An arginine on a loop of the target, faced by acidic side chains of the binder, is the most distinctive residue of this site. The target is a DUF6194 domain-containing protein from Actinomycetota, possibly just one domain of it, and the binder is a nanobody. Nothing here is measured: every structure and every effect on binding is a prediction.

Target sequence: MHADEVKRYICDTFAGVSPVQSAGDTFFVYDPHDDLPAERMFPFAALLTSDSHDSASDLARRGSFRLDIGLMEATYRSRFGDATSEVDHTARDVLMPHPVHASRSWACVVDPAGLDGIAPLLAEAHELAARKHANRRAATS

Starting nanobody: QVQLVESGGGLVQVGGSLRLSCVVSGSDFDLYEVGWYRQAPGKRREMVADIDEDGDIIYAGSVKGRFTISRDNAKKTSYLQMNNVKPEDTGVYYCRLDGVFGYWGQGTQVTVSS

Here is the predicted structure of the unmutated complex.
């Protein structure tokens, strides 16, 4: 798949999603009222086409993109267990622990061939983001 | 604007203790996951400890049982208690808030001497 197809899928499928640029990469934030200041933008997924944020997947040289997804802890544990083995983050179309944020249940996939196995993960990440947004809004009002 | 200021670094003897503080201003501190990172000369910056907005804590294996992270939301402050320090704990210690843009402090030097 192309990066633009994944970006379109996320923005068209899930309510209240804002794509936010940071250092040339796209971060997906739940911002249903388009009113979050920069310091309150917490992504539930990201689409990296560069090595600006990390270089573990060698994206710029390979002409690749990486989709990063914030999973629920139970889902992360179900997919990866407690394994700490080394991961080749340049492997394509393989869901793997995030190179930086695996400790907080983030996963990633380089150049996914399709979204069938990934779409449920994006849906739960989006639902979690919406719940956190509602909780944060209540706490600040 | 969000600002983070680390303090409490300095010289400490092997087996000794230090307490680092990270005071945050310009944000709703209680909404953030707070991480402590360290960087030794010639090495990558590495996560040491992390405490999320719900108080759930993660430690790097190299510091588990020796370091304790905490947060005080009323004071907008995170603490890193370093006990039984080792020479390999030497480095610049940084705090970080999560988010799309991420926010870092300027760091505080910790030097462990024998």
């Amino acid at each position: 798949m192309h990066a633009d197809e994944v970006k379109r899928y996320i923005c068209d499928t899930f309510a209240g999603v804002s794509p936010v640029q940071s250092a040339g990469d796209t971060f997906f934030v739940y911002d249903p009222h388009d009113d979050l200041p920069a310091e309150r933008m917490f992504p539930f997924a990201a689409l990296l086409t560069s090595d600006s944020h990390d270089s573990a997947s060698d994206l710029a040289r390979r002409g690749s993109f990486r989709l990063d997804i914030g999973l629920m802890e139970a889902t992360y544990r179900s997919r990866f267990g407690d394994a700490t083995s080394e991961v080749d983050h340049t492997a394509r179309d393989v869901l793997m622990p995030h190179p930086v944020h695996a400790s907080r249940s983030w996963a990633c996939v380089v150049d996914p061939a399709g979204l069938d196995g990934i779409a449920p993960l994006l849906a739960e990440a989006h639902e979690l983001a919406a719940r956190k947004h509602a909780n944060r809004r209540a706490a600040t009002s | 604007q969000v600002q983070l200021v680390e303090s409490g670094g300095g010289l400490v003897q092997v087996g000794g203790s230090l307490r680092l503080s990270c005071v945050v201003s310009g944000s709703d501190f209680d909404l953030y996951e707070v991480g402590w990172y360290r960087q030794a000369p010639g090495k990558r910056r590495e996560m040491v400890a992390d405490i999320d907005e719900d108080g759930d804590i993660i430690y790097a294996g190299s510091v588990k049982g020796r370091f304790t992270i905490s947060r005080d939301n009323a004071k907008k402050t995170s603490y890193l208690q370093m006990n039984n320090v080792k020479p390999e704990d030497t480095g610049v210690y940084y705090c970080r808030l999560d988010g799309v843009f991420g926010y870092w402090g300027q760091g505080t030097q910790v030097t462990v001497s024998s």

Numbering runs sequentially along each chain, not by an antibody scheme. At the start, the nanobody's CDR2 loop and E33 of CDR1 gather around that arginine, target R104. CDR3 lies against a largely nonpolar patch that includes target V20, F27 and A38, along with M41 to P43. Each step makes one replacement in the current lead, initially the starting nanobody.

## Step 1: Y32I

Problem: With Y32I in CDR1, is the binder predicted to become less sticky toward the target?

Solution: No, it is predicted to become stickier, and the variant becomes the current lead. The tyrosine packs against target E39 and F42 and hydrogen-bonds to the E39 backbone, whereas isoleucine only grazes target R40 and F42. Elsewhere, binder S27 gains packing on target E39, and binder Y37 and D98 form polar contacts with target R104. Binder D28 loses its salt bridge to target R40, and binder E33 and D52 stop packing on R104. Since position 32 itself loses contact, the smaller side chain may help by letting its neighbors settle differently.

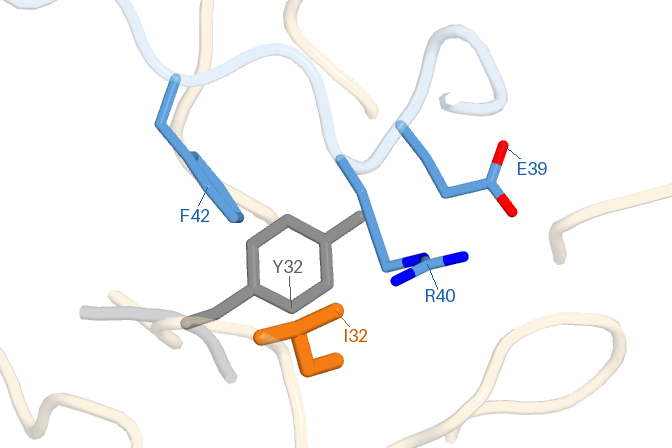
Y32I beside target E39, R40 and F42, with the old side chain in gray, the new one in orange and target residues in blue. In every panel, a dashed line is a polar contact in that particular model; some don't hold up in repeat predictions, and the text doesn't count them.

## Step 2: G99N

Problem: Does G99N in CDR3 make the modelled association less stable?

Solution: Yes, the modelled association is less stable, so glycine stays. Glycine lightly brushes target M41, F42 and P43. Asparagine packs on target E39 and F42 and hydrogen-bonds to the backbone of target A38, while binder L97 and V100 also gain contacts. These additions do not explain the decline. The loop may need glycine's small size or its backbone freedom.

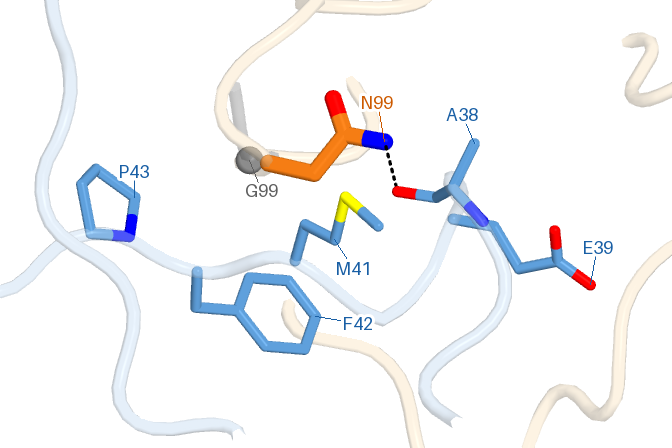
G99N with target A38, E39, M41, F42 and P43.

## Step 3: F101P

Problem: Rank F101P, in CDR3, against the current lead: which is predicted to bind more strongly?

Solution: The lead is predicted to bind far more strongly, and it is kept. Phenylalanine rests on target V20, S22, A38 and M41, while the proline variant cannot be placed reliably on the target. Proline removes the aromatic ring and restricts the backbone, and either could undo the fit.

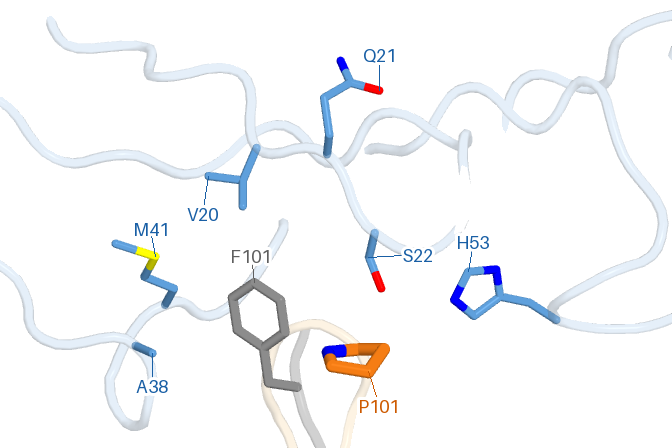
F101P near target V20, S22, A38 and M41.

## Step 4: G99A

Problem: In predicted binding, is G99A in CDR3 an improvement or a regression?

Solution: A regression, so the lead is unchanged. Alanine packs against target E39 and F42, where glycine makes only faint contact with the M41 to P43 stretch. Binder Y37 also loses its hydrogen bond to target R104. Even a methyl group is unfavorable, which suggests that asparagine's polarity is not the main trouble in step 2.

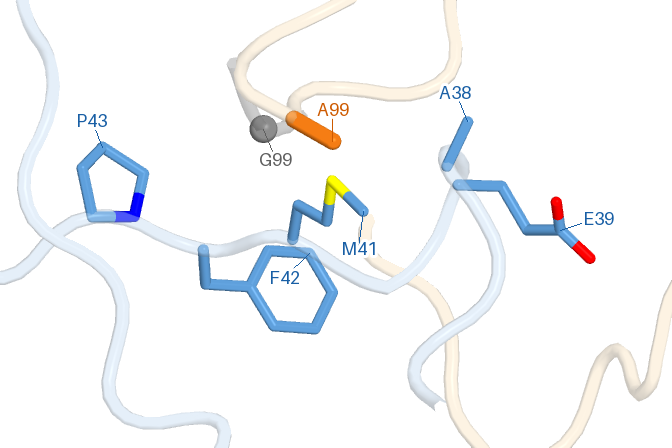
G99A with target A38, E39, M41, F42 and P43.

## Step 5: Y103K

Problem: What is the predicted binding outcome of Y103K in CDR3?

Solution: A reduction, and tyrosine is retained. Its ring lies against target A38 and E39. Lysine could in principle pair with that glutamate, but it makes no consistent contact with the target. New packing of binder D50 on target R104 does not compensate. A flat ring seems more useful here than a complementary charge on a flexible chain.

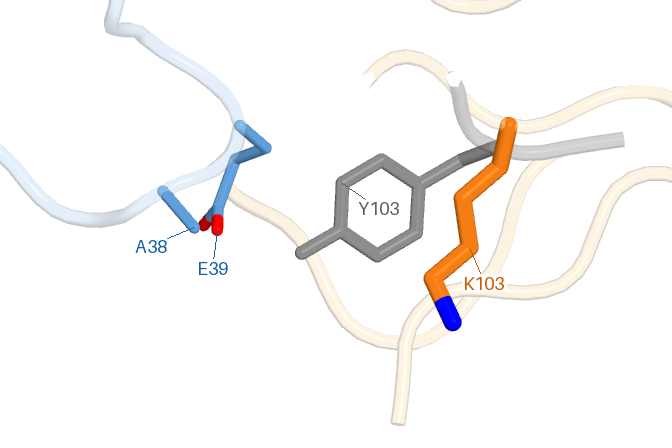
Y103K beside target A38 and E39.

## Step 6: G99Y

Problem: With G99Y in CDR3, does the model make the binder less sticky?

Solution: Yes, far less sticky in the model, and the replacement is dropped. Glycine's light contact with target M41, F42 and P43 gives way to a complex with no dependable arrangement. All three substitutes fall behind glycine, and the largest does worst, which points to limited room at this position.

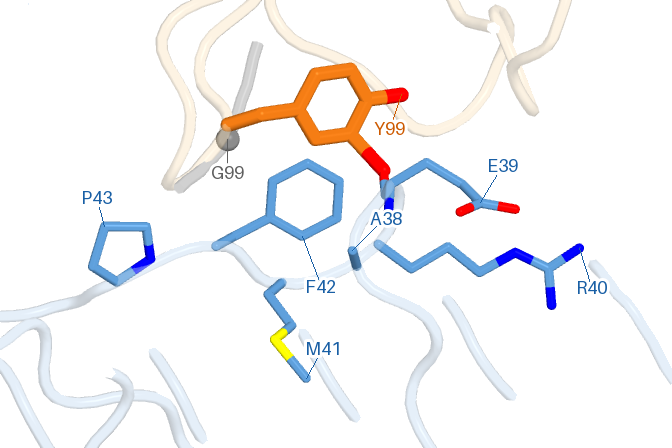
G99Y against the target stretch from A38 to P43.

## Step 7: F101Y

Problem: Is F101Y in CDR3 expected to destabilize the association?

Solution: Yes, a large loss of stability is expected, so phenylalanine stays. The replacement adds only a hydroxyl to the ring that packs on target V20, S22, A38 and M41, yet no trustworthy binding mode emerges. The hydroxyl may be crowded, or buried without a partner. Together with proline, this suggests that the patch needs a closely fitting nonpolar ring.

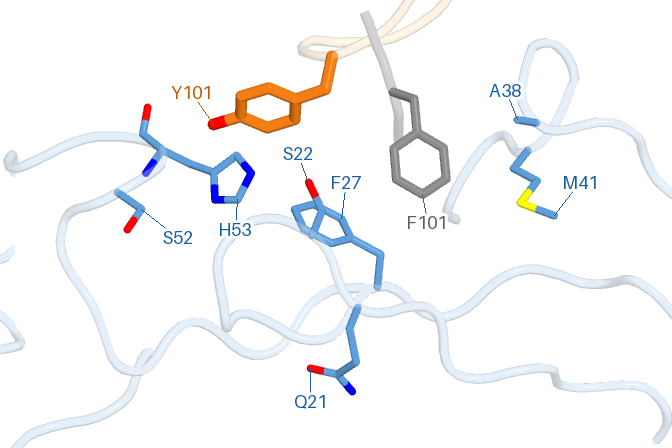
F101Y laid onto the earlier design's pose, near target S22, F27, A38 and M41.

## Step 8: Y103L

Problem: Which is predicted to bind more strongly, the CDR3 variant Y103L or the current lead?

Solution: The lead, by a wide predicted margin, so it stands. Tyrosine covers target A38 and E39, but with leucine the model finds no convincing placement for the binder. Neither a branched hydrophobic group nor lysine stands in for tyrosine, so the ring's shape probably matters, perhaps along with its hydroxyl.

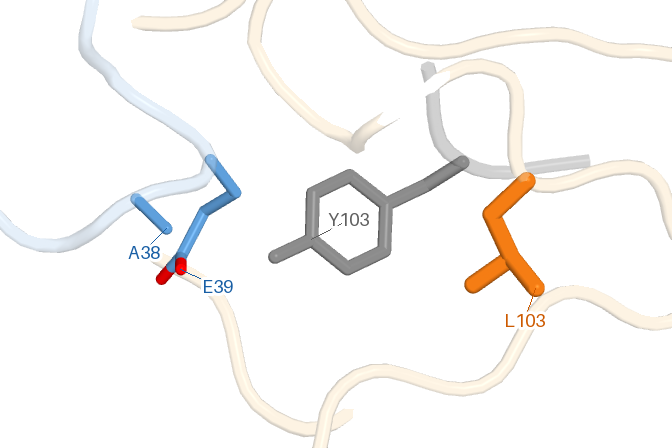
Y103L laid onto the earlier design's pose, beside target A38 and E39.

## Step 9: I58V

Problem: Does I58V in CDR2 improve or set back computed binding?

Solution: It is a computed improvement, and the current lead now carries Y32I+I58V. Valine is one carbon smaller and keeps isoleucine's packing on target S103 and R104. Binder D56 gains a backbone hydrogen bond with R104, while binder Y37 and D98 lose their links to it. Binder V100 adds packing on target V20 and a backbone hydrogen bond with target S22. The trimmed side chain may let both CDR2 and CDR3 sit more snugly.

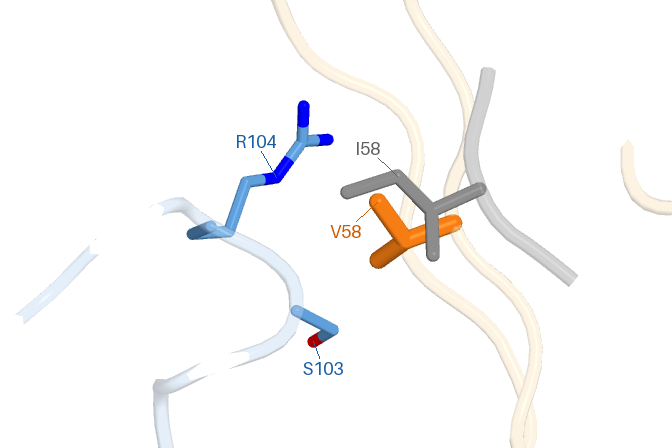
I58V beside target S103 and R104.

## Step 10: D98E

Problem: What does D98E in CDR3 do to predicted binding?

Solution: Predicted binding improves, making Y32I+I58V+D98E the current lead. Aspartate only skims target E39 and F42. Glutamate keeps the charge and those light contacts, and just reaches target H101. Meanwhile, binder F101 stops packing on target M41. The extra reach may help, but such faint contacts leave the gain largely unexplained.

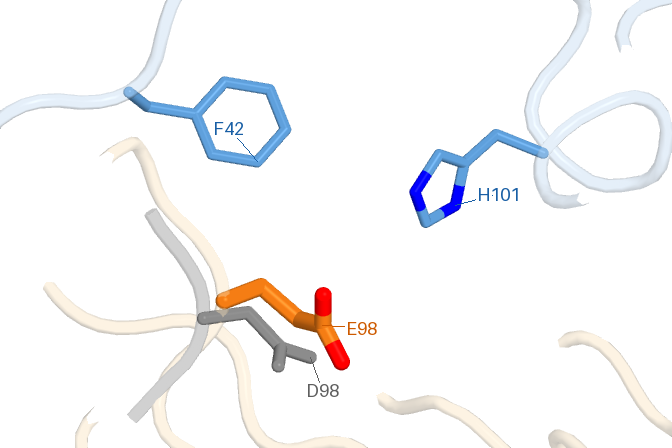
D98E near target F42 and H101.

## Step 11: E98P

Problem: Is the binder expected to be less sticky with E98P in CDR3?

Solution: Yes, it is expected to be less sticky, and glutamate remains. Proline still brushes target E39 and F42 but no longer reaches target H101. Binder D50 gains a backbone hydrogen bond with target R104, and binder F101 packs on target M41 again, without offsetting the loss. Shorter reach, the missing charge or a stiffer loop could each contribute.

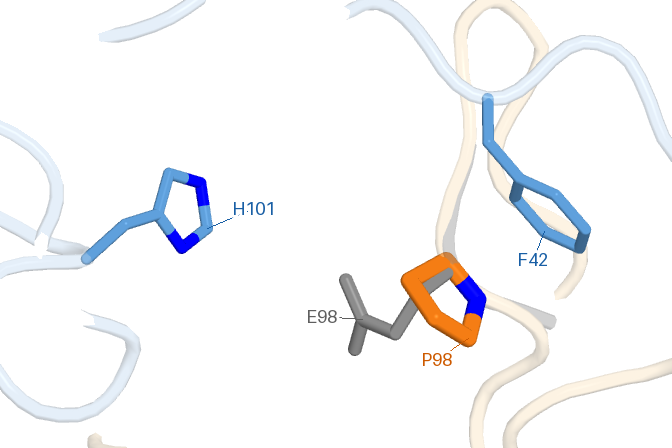
E98P near target F42 and H101.

## Step 12: D28N

Problem: Does D28N in CDR1 make the computed complex less stable?

Solution: No, computed stability is about the same, and the lead keeps aspartate. Both side chains make only glancing contact with target T140. The salt bridge from this position to target R40 disappears in step 1, so the charge probably has little to do here.

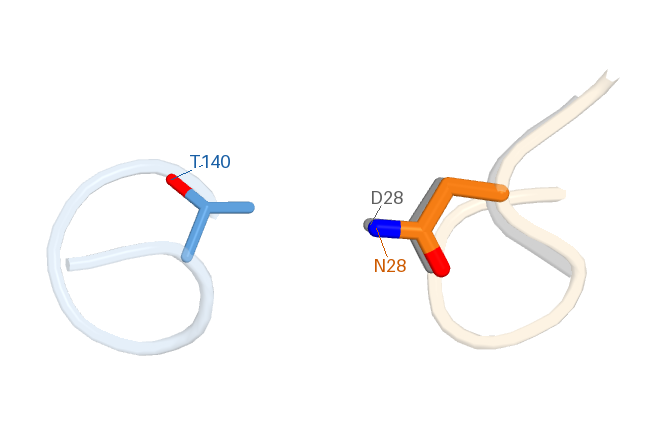
D28N near target T140.

## Step 13: E33Y

Problem: Rank E33Y, in CDR1, against the current lead for predicted binding strength.

Solution: The lead is predicted to be far stronger and stays in place. Glutamate forms a salt bridge with target R104, whereas tyrosine merely grazes target F42. Binder L31 also loses its packing on target R136. Binder E53 and D54 gain salt bridges to target K132, and E53 packs on R136, but these do not make up the difference. Losing the charge pair with R104 is the likeliest cause, though tyrosine's bulk may add to it.

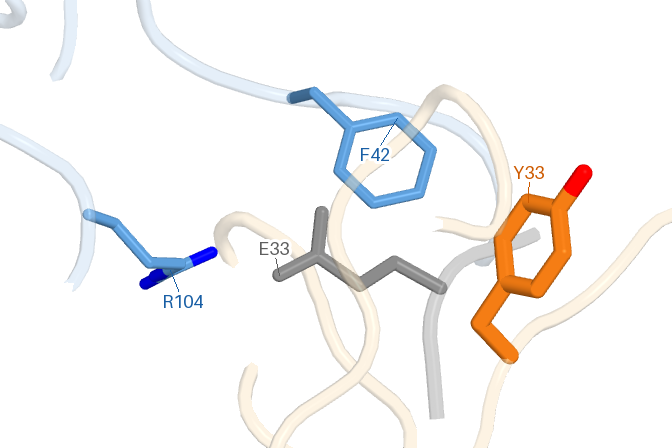
E33Y with target F42 and R104.

## Step 14: I32W

Problem: For modelled binding, is I32W in CDR1 an improvement or a regression?

Solution: A large regression, so isoleucine is kept. It has only slight contact with target E39 and R40, while tryptophan packs on target E39 and F42, much as the original tyrosine does. Binder F101 regains target M41, but binder V2 and S27 lose their packing on target E39, and binder Y103 loses target A38. Both aromatics trail isoleucine, suggesting that a big ring here keeps neighboring residues from their places.

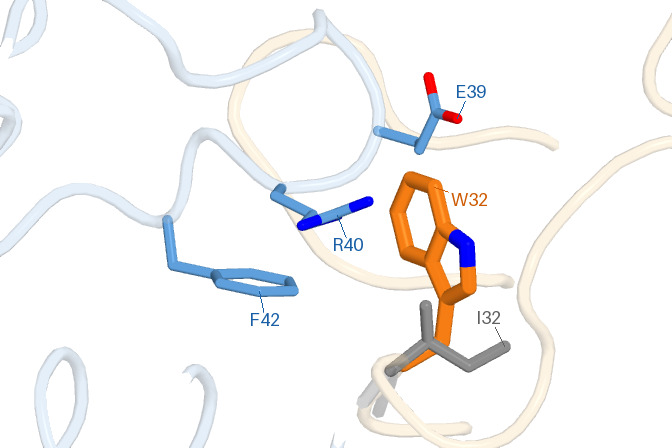
I32W beside target E39, R40 and F42.

## Step 15: G26D

Problem: What binding outcome is predicted for G26D in CDR1?

Solution: No meaningful shift is predicted, and the lead keeps glycine. Either residue sits at the fringe of target E39. Binder D28 gains packing and a salt bridge with target R40, while binder S27 loses its packing on E39. These changes may cancel, or this edge of the interface may matter little.

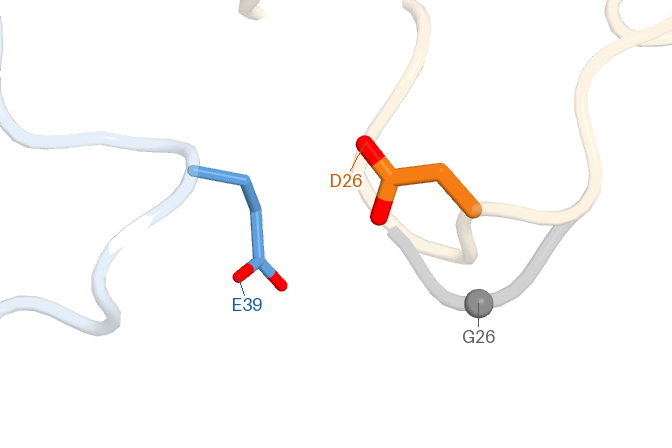
G26D near target E39.

## The resulting design

The best design overall carries Y32I+I58V+D98E. Its predicted binding is far better than that of the starting nanobody, and its interface is modelled with confidence.

Final sequence: QVQLVESGGGLVQVGGSLRLSCVVSGSDFDLIEVGWYRQAPGKRREMVADIDEDGDIVYAGSVKGRFTISRDNAKKTSYLQMNNVKPEDTGVYYCRLEGVFGYWGQGTQVTVSS

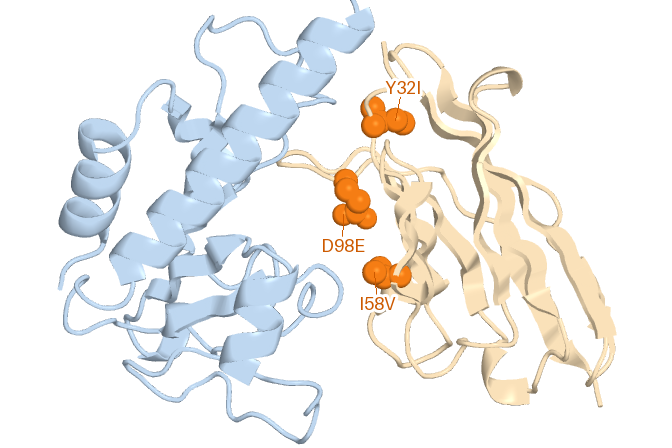
The whole final complex, with the target in pale blue, the binder in pale orange and the side chains that differ from the start as orange spheres.

## What this target wants

The predictions favor acidic side chains around target R104. Binder E33, D50 and D56 all form salt bridges with it, although only E33 is tested by replacement. A compact valine at binder position 58 packs alongside, on target S103 and R104. Untested support comes from binder L31 and E53, which contact target R136.

On the nonpolar patch, the predictions favor phenylalanine at binder position 101, against target V20, S22 and A38, and tyrosine at 103, against target A38 and E39. Binder V100, never varied, adds packing and backbone hydrogen bonds. Glycine is preferred at binder position 99, isoleucine at 32 and glutamate at 98, while positions 26 and 28 tolerate the replacements tried.

In the binder, the predictions argue against any of the side chains tried at 99, large aromatics at 32, proline at 98 or 101, a hydroxyl on the ring at 101, lysine or leucine at 103, and tyrosine in place of the acid at 33. Extra contact at a single position is a poor guide here, and the fit of the surrounding loops appears to count for more.